Designing an antibody against photosystem I subunit IV

A tyrosine on a loop of photosystem I reaction center subunit IV, from cyanobacteria, marks the site addressed here. The binder is an antibody Fv, numbered sequentially along each chain. All structures and binding effects described are predicted by computer, and none has been measured.

Target sequence: MAIQRGAKVRVLRKESYWYRDVGTVAAVDTSGILYPVIVRFDKINYYNINTNNFREDELEVVEEPKPKAKASS

Starting design: VH: EVQLLESGPELVRLGASVKVSCKASGYTFTFHLIYWVKQSHGKSLEWIGYIFPFDGQTSYNQKFKGKATLTVDKSSSTAFMHLNSLTSEDSAVYYCARGSQGDGGYPIFDYWGQGTSVTVSS VL: DIVMTQAAPSVPVTPGESVSISCRSSKSSVDSNGKSFLYWFLQRPGQSPQLLIYRVSKRASGVPDRFSGSGSGTAFTLRISKVEAEDVGVYYCMQVADGQFTFGGGTKLDVK

Co-folded model of the target and the binder:
Amino acid sequence: MAIQRGAKVRVLRKESYWYRDVGTVAAVDTSGILYPVIVRFDKINYYNINTNNFREDELEVVEEPKPKAKASS
Amino acid sequence: EVQLLESGPELVRLGASVKVSCKASGYTFTFHLIYWVKQSHGKSLEWIGYIFPFDGQTSYNQKFKGKATLTVDKSSSTAFMHLNSLTSEDSAVYYCARGSQGDGGYPIFDYWGQGTSVTVSS
Amino acid sequence: DIVMTQAAPSVPVTPGESVSISCRSSKSSVDSNGKSFLYWFLQRPGQSPQLLIYRVSKRASGVPDRFSGSGSGTAFTLRISKVEAEDVGVYYCMQVADGQFTFGGGTKLDVK
């Protein structure tokens, strides 16, 4: 049920520059911080940043991560 | 107990370079921006730039492009600011600050280093 | 270039009085809700800056409610009601516009 790195997520935080945009989960922190999910976007914001941190309940998974391609044997 | 601990005072010569460090503790270093701010004696604050430790992405105040270079070492949870070609105008106190990005997507500058004094002498 | 102007370089005040500190920006910069990217900081003597207010009027964690921010567009005000001796220091506004962070010149609060 946990949001995984590589998932496509829609932003539900109304205050966010990226509200209702879809971004890609870049990392998930497990140390118990309030906003553990880093999401990367195609658009940059007013701070010239293309990432932000979210709670899991501020995100809707719209596409699960694609499996990483296996190395050729 | 978030803490930003900056390196000690620097006395450096005209034309030299200096590297100021900012060691972070008490939080996940890669999840928050590090801002750098200059304060010349008796003057206002000037934003230098920021770095996102997660991927090393930077943004600079135009006034400091070519003067300052921001880097991080994730393994030591340390941010660095390198100043080149020092002049007397670079004598100042330099602060690092954490930019939390939680509330509404606005950076919250909730923790600051103690400041590093850089004195450029002839 | 964006200029942030704090017209008063110093304001004397007696403990218990209220004071307002003004800040003007040369350029409006607002989010989708019309709120400016406007911050207030306090720097007490010999200390690092500390955040008081962000998003024009939101108090940072631990900041007493005697501090309030207001304003819109290019004109902003920090109000300190019932000033205390510990409020001494320099107050800076800052705005974010076009990815740049610009501080005002500061207003020293001279608590007598």

At the outset, that tyrosine, target Y47, lies against the light chain and CDR-H3, while CDR-H1 and CDR-H2 cover the neighboring strands and loops. Each step makes one mutation in the working design, the best so far, and is compared with it.

1. Changing L to V at heavy-chain position 33, in CDR-H1, scores below the working design. The leucine packs against target I49, and with valine no reliable binding pose emerges. The shorter, branched side chain may fit poorly, so leucine stays.

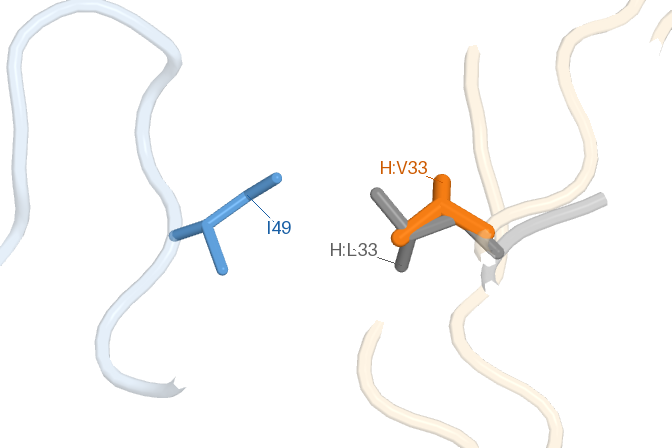
Heavy-chain L to V at position 33 near target I49, with the old side chain gray, the new one orange and target residues blue. Here and below, any dashes link polar atoms that lie close in one sampled model; the text goes by what most predictions agree on, which may be fewer bonds.

2. With F to E at heavy-chain position 31, also in CDR-H1, the design scores lower. The ring lies against target A27, V28, D29 and I38, and its backbone hydrogen-bonds to target N53. Glutamate leaves the pose uncertain, plausibly because it brings negative charge to a largely nonpolar patch beside an aspartate.

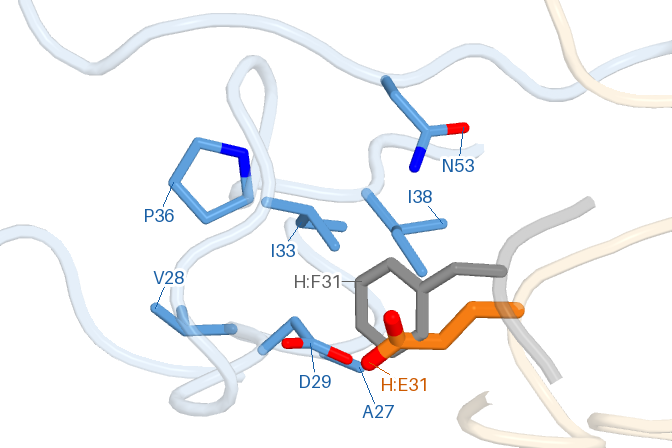
Heavy-chain F to E at position 31, with target A27, D29, I38 and N53.

3. L to G at heavy-chain position 33 scores about level and is not adopted. Glycine makes no lasting target contact. Heavy-chain Y50 and light-chain Y39 lose hydrogen bonds, while heavy-chain Q57 gains one to target N50, perhaps in compensation. Since glycine is tolerated, lost bulk alone cannot explain the valine result.

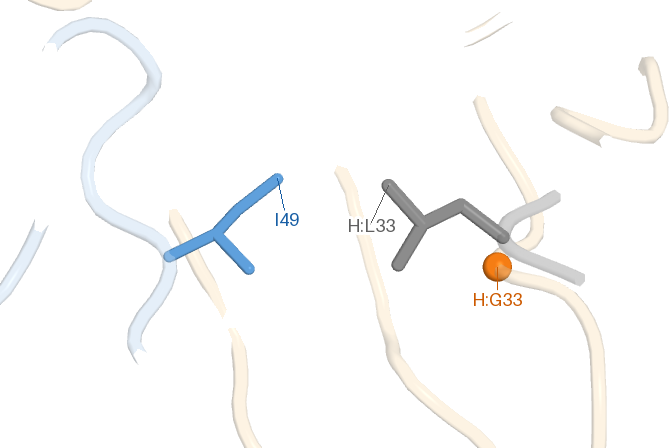
Heavy-chain L to G at position 33, beside target I49.

4. Next, F to L at heavy-chain position 54, in CDR-H2, scores below the working design. Phenylalanine covers target A26 and A27, whereas the leucine variant cannot be placed with confidence. Alanines leave a shallow surface that a flat ring probably covers better.

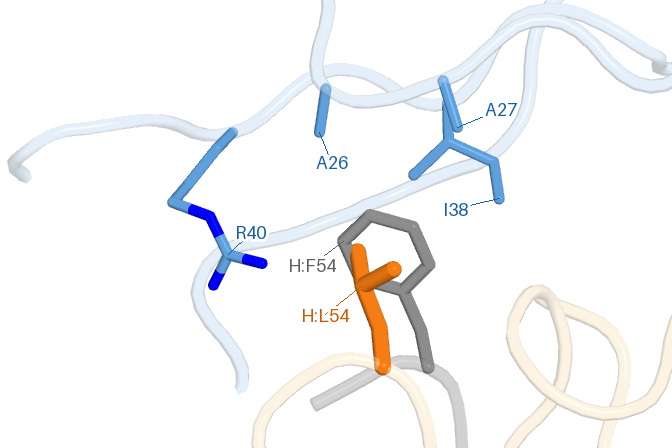
Heavy-chain F to L at position 54, with target A26 and A27.

5. A lower score also follows Y to D at heavy-chain position 50, in CDR-H2. Tyrosine packs against target I49 and hydrogen-bonds to the backbone of target N48. Aspartate, likely too short and polar for these roles, yields no dependable pose.

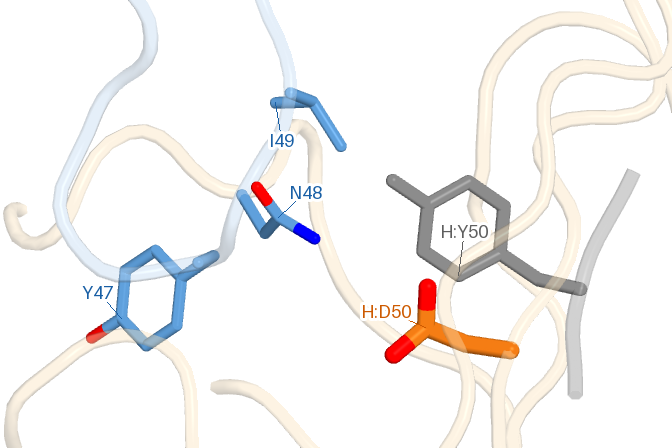
Heavy-chain Y to D at position 50, with target N48 and I49.

6. L to Y at heavy-chain position 33 scores above the working design and is carried forward. Tyrosine keeps the contact with target I49 and adds a hydrogen bond to target T51, which leucine cannot make. That pairing probably explains the gain. Elsewhere, heavy-chain D103 meets target E15, and heavy-chain F31 leaves target V28.

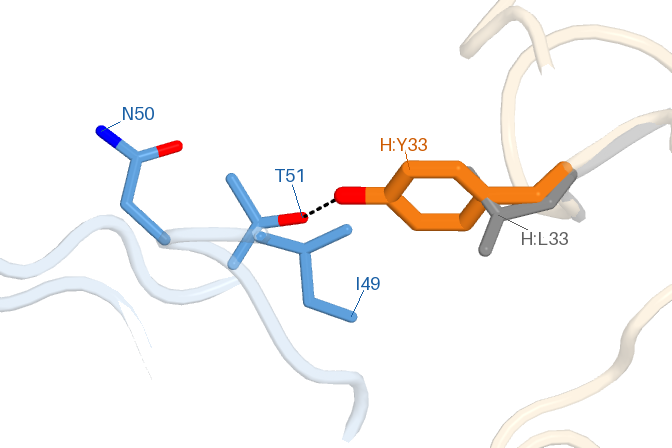
Heavy-chain L to Y at position 33, with target I49 and T51.

7. The mutation T to S at heavy-chain position 28, in CDR-H1, scores far below the working design. Both residues hydrogen-bond to target D29, although heavy-chain F31 loses its packing against target P36. Threonine's methyl group may steady the loop, but the contacts hardly explain so large a drop.

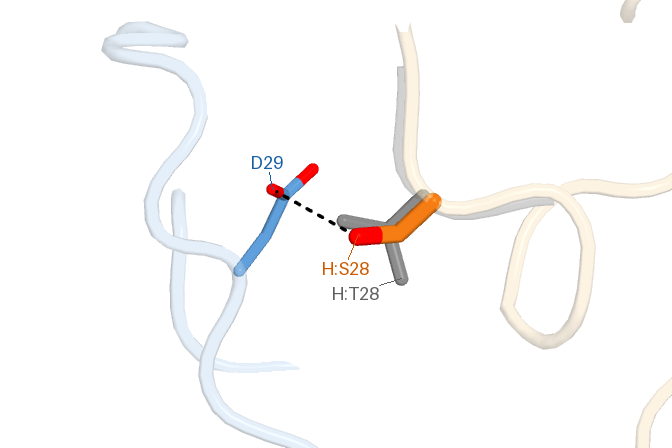
Heavy-chain T to S at position 28 near target D29, with the old binder laid onto the new pose.

8. Changing Y to F at light-chain position 39, in CDR-L1, scores far lower. Without the hydroxyl, the hydrogen bond to target Y47 disappears and the ring only grazes that residue. Heavy-chain T28 and Y33 lose their hydrogen bonds too. New contacts, including a salt bridge from heavy-chain D103 to target R13, do not appear to compensate.

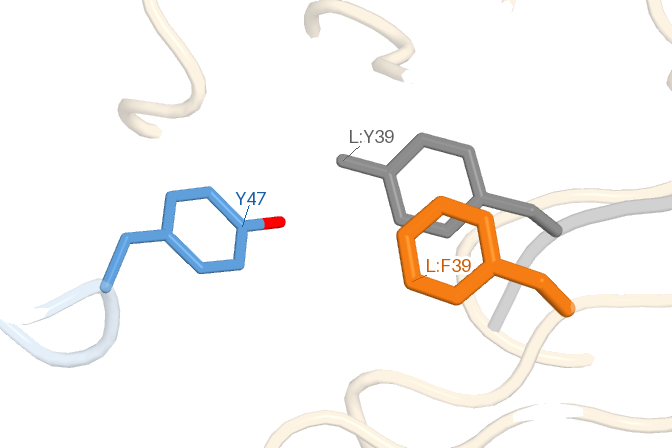
Light-chain Y to F at position 39, beside target Y47.

9. Q to N at heavy-chain position 101, in CDR-H3, also scores far below the working design. Glutamine rests against target N52, while asparagine merely brushes target I49, T51, N52 and N53. Heavy-chain D103 also loses contact with target E15. With the amide unchanged, the missing methylene suggests a problem of reach.

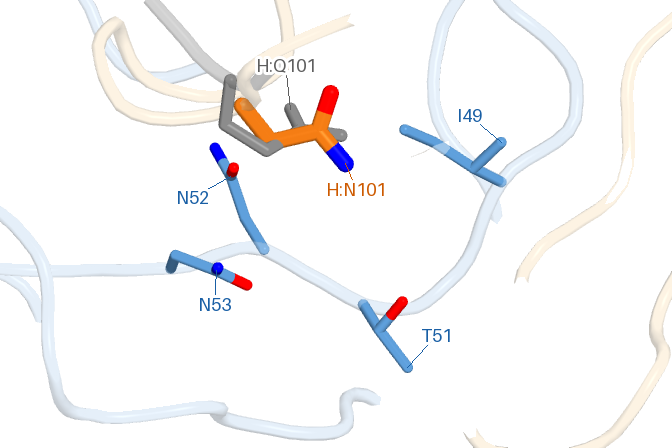
Heavy-chain Q to N at position 101, with target I49, T51, N52 and N53.

10. The design scores lower with S to D at heavy-chain position 59, in CDR-H2. Serine scarcely meets target N48 in the current model, and aspartate hydrogen-bonds to it. The cost of stripping water from a carboxylate may outweigh that bond.

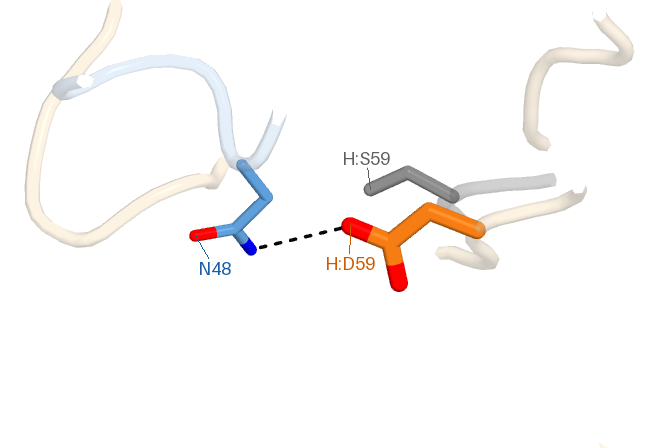
Heavy-chain S to D at position 59, beside target N48.

11. K to Y at light-chain position 58, in CDR-L2, scores far below the working design. Neither residue holds a target contact, so the effect seems indirect. Heavy-chain D103 shifts from target E15 to R13 and S16, while heavy-chain F52 and Y106 lose their packing against target I38 and Y47, respectively.

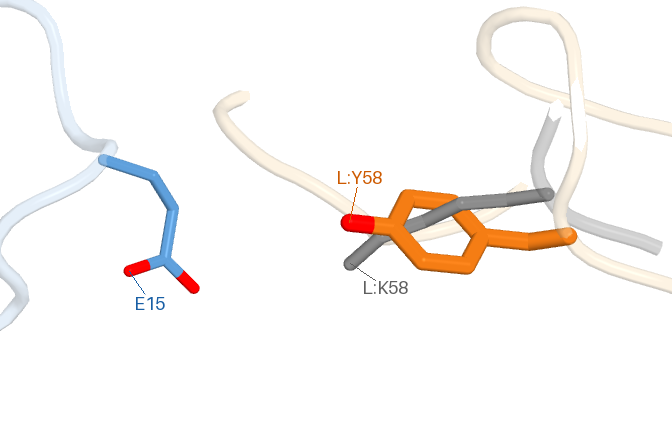
Light-chain K to Y at position 58, with target E15.

12. Changing D to K at heavy-chain position 103, in CDR-H3, scores higher and gives the new working design. Aspartate sits close to the like charge of target E15. Lysine packs against target E15 and R13, and its backbone hydrogen-bonds to R13. Relief of repulsion probably helps, although lysine itself approaches the positive target R55. The gain comes despite lost contacts, including the hydrogen bond from light-chain Y39 to target Y47.

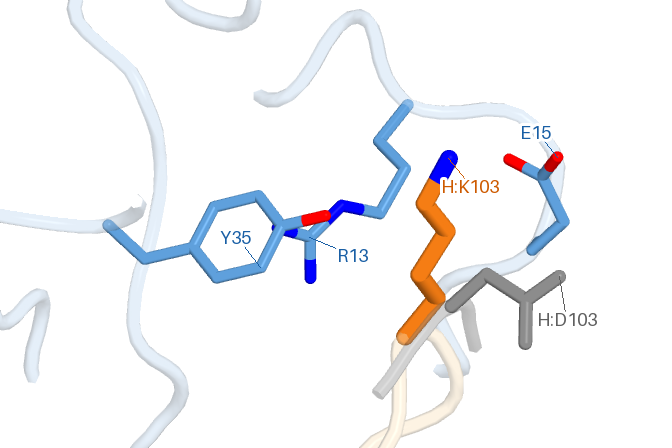
Heavy-chain D to K at position 103, with target R13 and E15.

13. Tried on this background, Y to F at light-chain position 39 again scores far lower. The tyrosine now only packs against target Y47, yet phenylalanine leaves no trustworthy pose. The hydroxyl therefore seems to matter for more than the hydrogen bond lost in step 8.

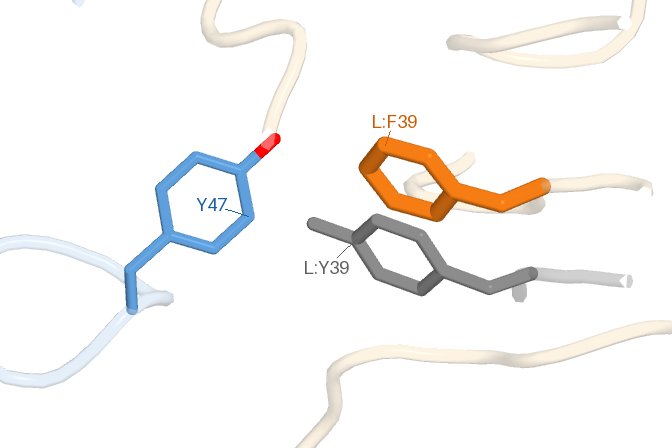
Light-chain Y to F at position 39, with target Y47.

14. S to N at heavy-chain position 59 scores roughly even, and serine stays. Serine here hydrogen-bonds to target N48, while asparagine only skims target Y47 and N48. Together with step 10, this suggests that neutrality matters more than the bond.

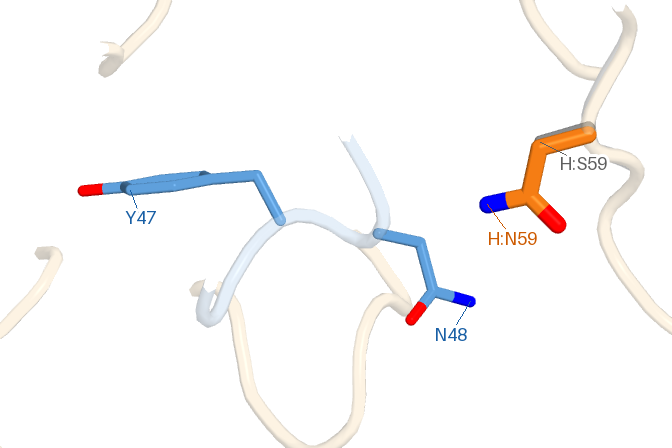
Heavy-chain S to N at position 59, with target Y47 and N48.

15. With F to M at heavy-chain position 31, the design scores far below the working one. Methionine retains the packing against target D29, I33, P36 and I38 and the backbone bond to N53, but misses A27. A flexible chain probably fills this broad patch less well than a ring.

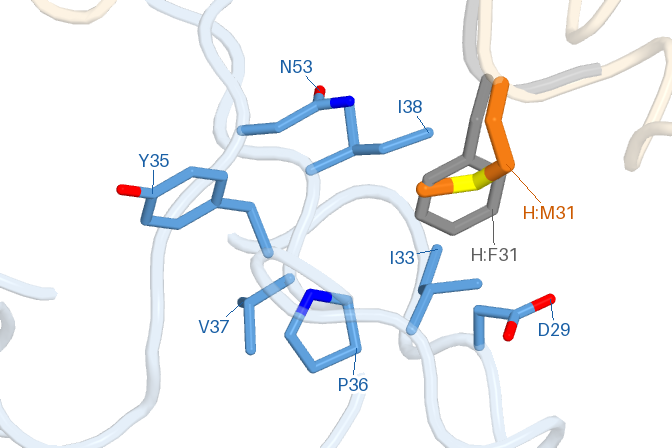
Heavy-chain F to M at position 31, with target D29, I33, P36, I38 and N53.

16. F to Y at light-chain position 101, in CDR-L3, scores above the working design and is kept. The ring still packs against target Y47, and the added hydroxyl hydrogen-bonds to that residue's backbone, likely securing the loop. Heavy-chain G104 also gains a backbone-to-backbone hydrogen bond with target Y17.

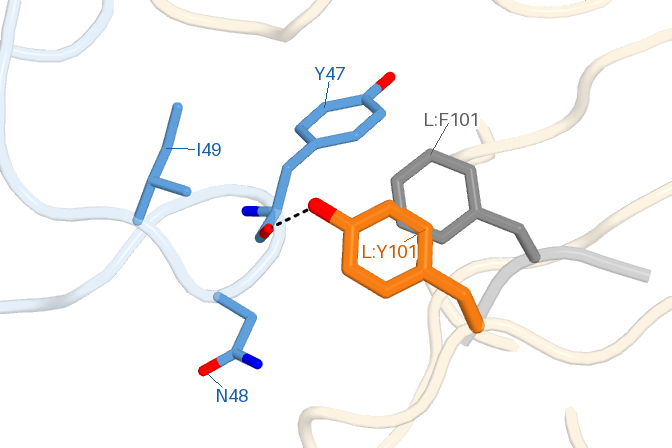
Light-chain F to Y at position 101, with target Y47, N48 and I49.

17. Repeating F to M at heavy-chain position 31 on the updated design scores lower. Methionine again misses target A27, and now the backbone bond to target N53 goes too, as does the bond from heavy-chain Q57 to target N50. Nonpolar character alone appears insufficient here.

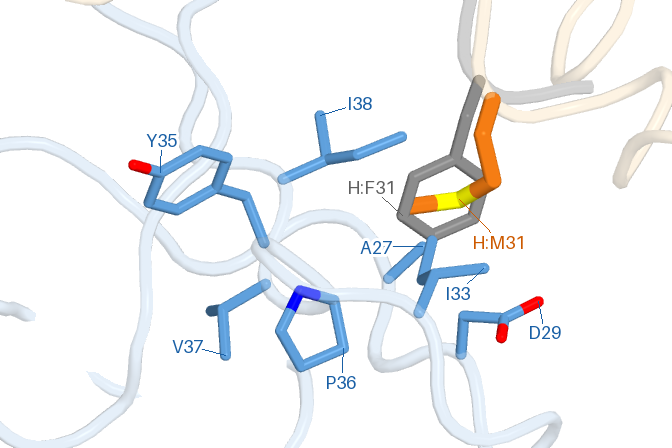
Heavy-chain F to M at position 31, with target A27, D29, I33, P36 and I38.

18. G to S at heavy-chain position 104, in CDR-H3, scores below the working design. The backbone bond with target Y17 survives, but heavy-chain Q101 moves from target N53 to N52, and heavy-chain Q57 loses its bond to target N50. Glycine may permit a loop shape that serine strains.

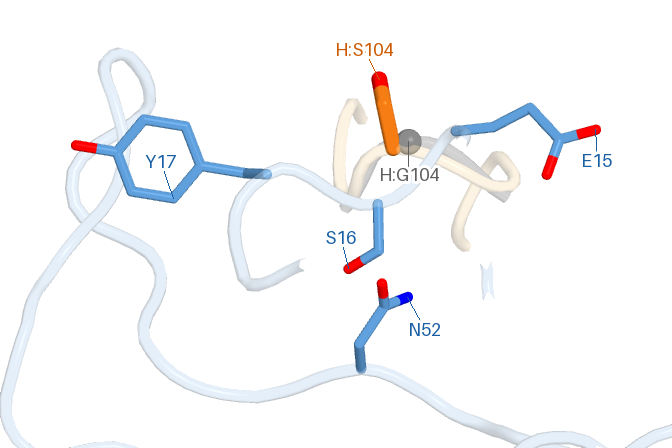
Heavy-chain G to S at position 104, with target E15, S16, Y17 and N52.

The best design is the one from step 16, which scores far above the start and has a confidently predicted interface. It carries L to Y at heavy-chain position 33, D to K at heavy-chain position 103 and F to Y at light-chain position 101.

Final design: VH: EVQLLESGPELVRLGASVKVSCKASGYTFTFHYIYWVKQSHGKSLEWIGYIFPFDGQTSYNQKFKGKATLTVDKSSSTAFMHLNSLTSEDSAVYYCARGSQGKGGYPIFDYWGQGTSVTVSS VL: DIVMTQAAPSVPVTPGESVSISCRSSKSSVDSNGKSFLYWFLQRPGQSPQLLIYRVSKRASGVPDRFSGSGSGTAFTLRISKVEAEDVGVYYCMQVADGQYTFGGGTKLDVK

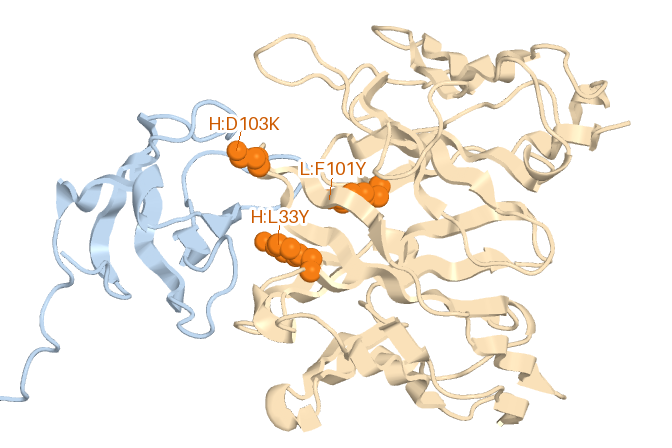
The final complex, with the target pale blue, the binder pale orange and the side chains that differ from the start as orange spheres.

The predictions favor surrounding target Y47 with rings and nonpolar side chains: light-chain F37, Y39, V96 and Y101, and heavy-chain Y106 and P107. Tyrosine is preferred to phenylalanine at light-chain positions 39 and 101. Around target N48, I49 and T51, heavy-chain Y33 and Y50 combine packing with hydrogen bonding. The patch spanning target A26, A27, I33, P36 and I38 suits the flat rings of heavy-chain F31 and F54, while heavy-chain D55 pairs with target R40.

In CDR-H3, the models favor glutamine's reach at position 101, lysine at 103 beside target E15, and glycine at 104 against target Y17. They disfavor acidic residues at heavy-chain positions 31, 50, 59 and 103. They also argue against seemingly harmless changes, such as serine for heavy-chain T28 or tyrosine for light-chain K58, which has no steady contact with the target.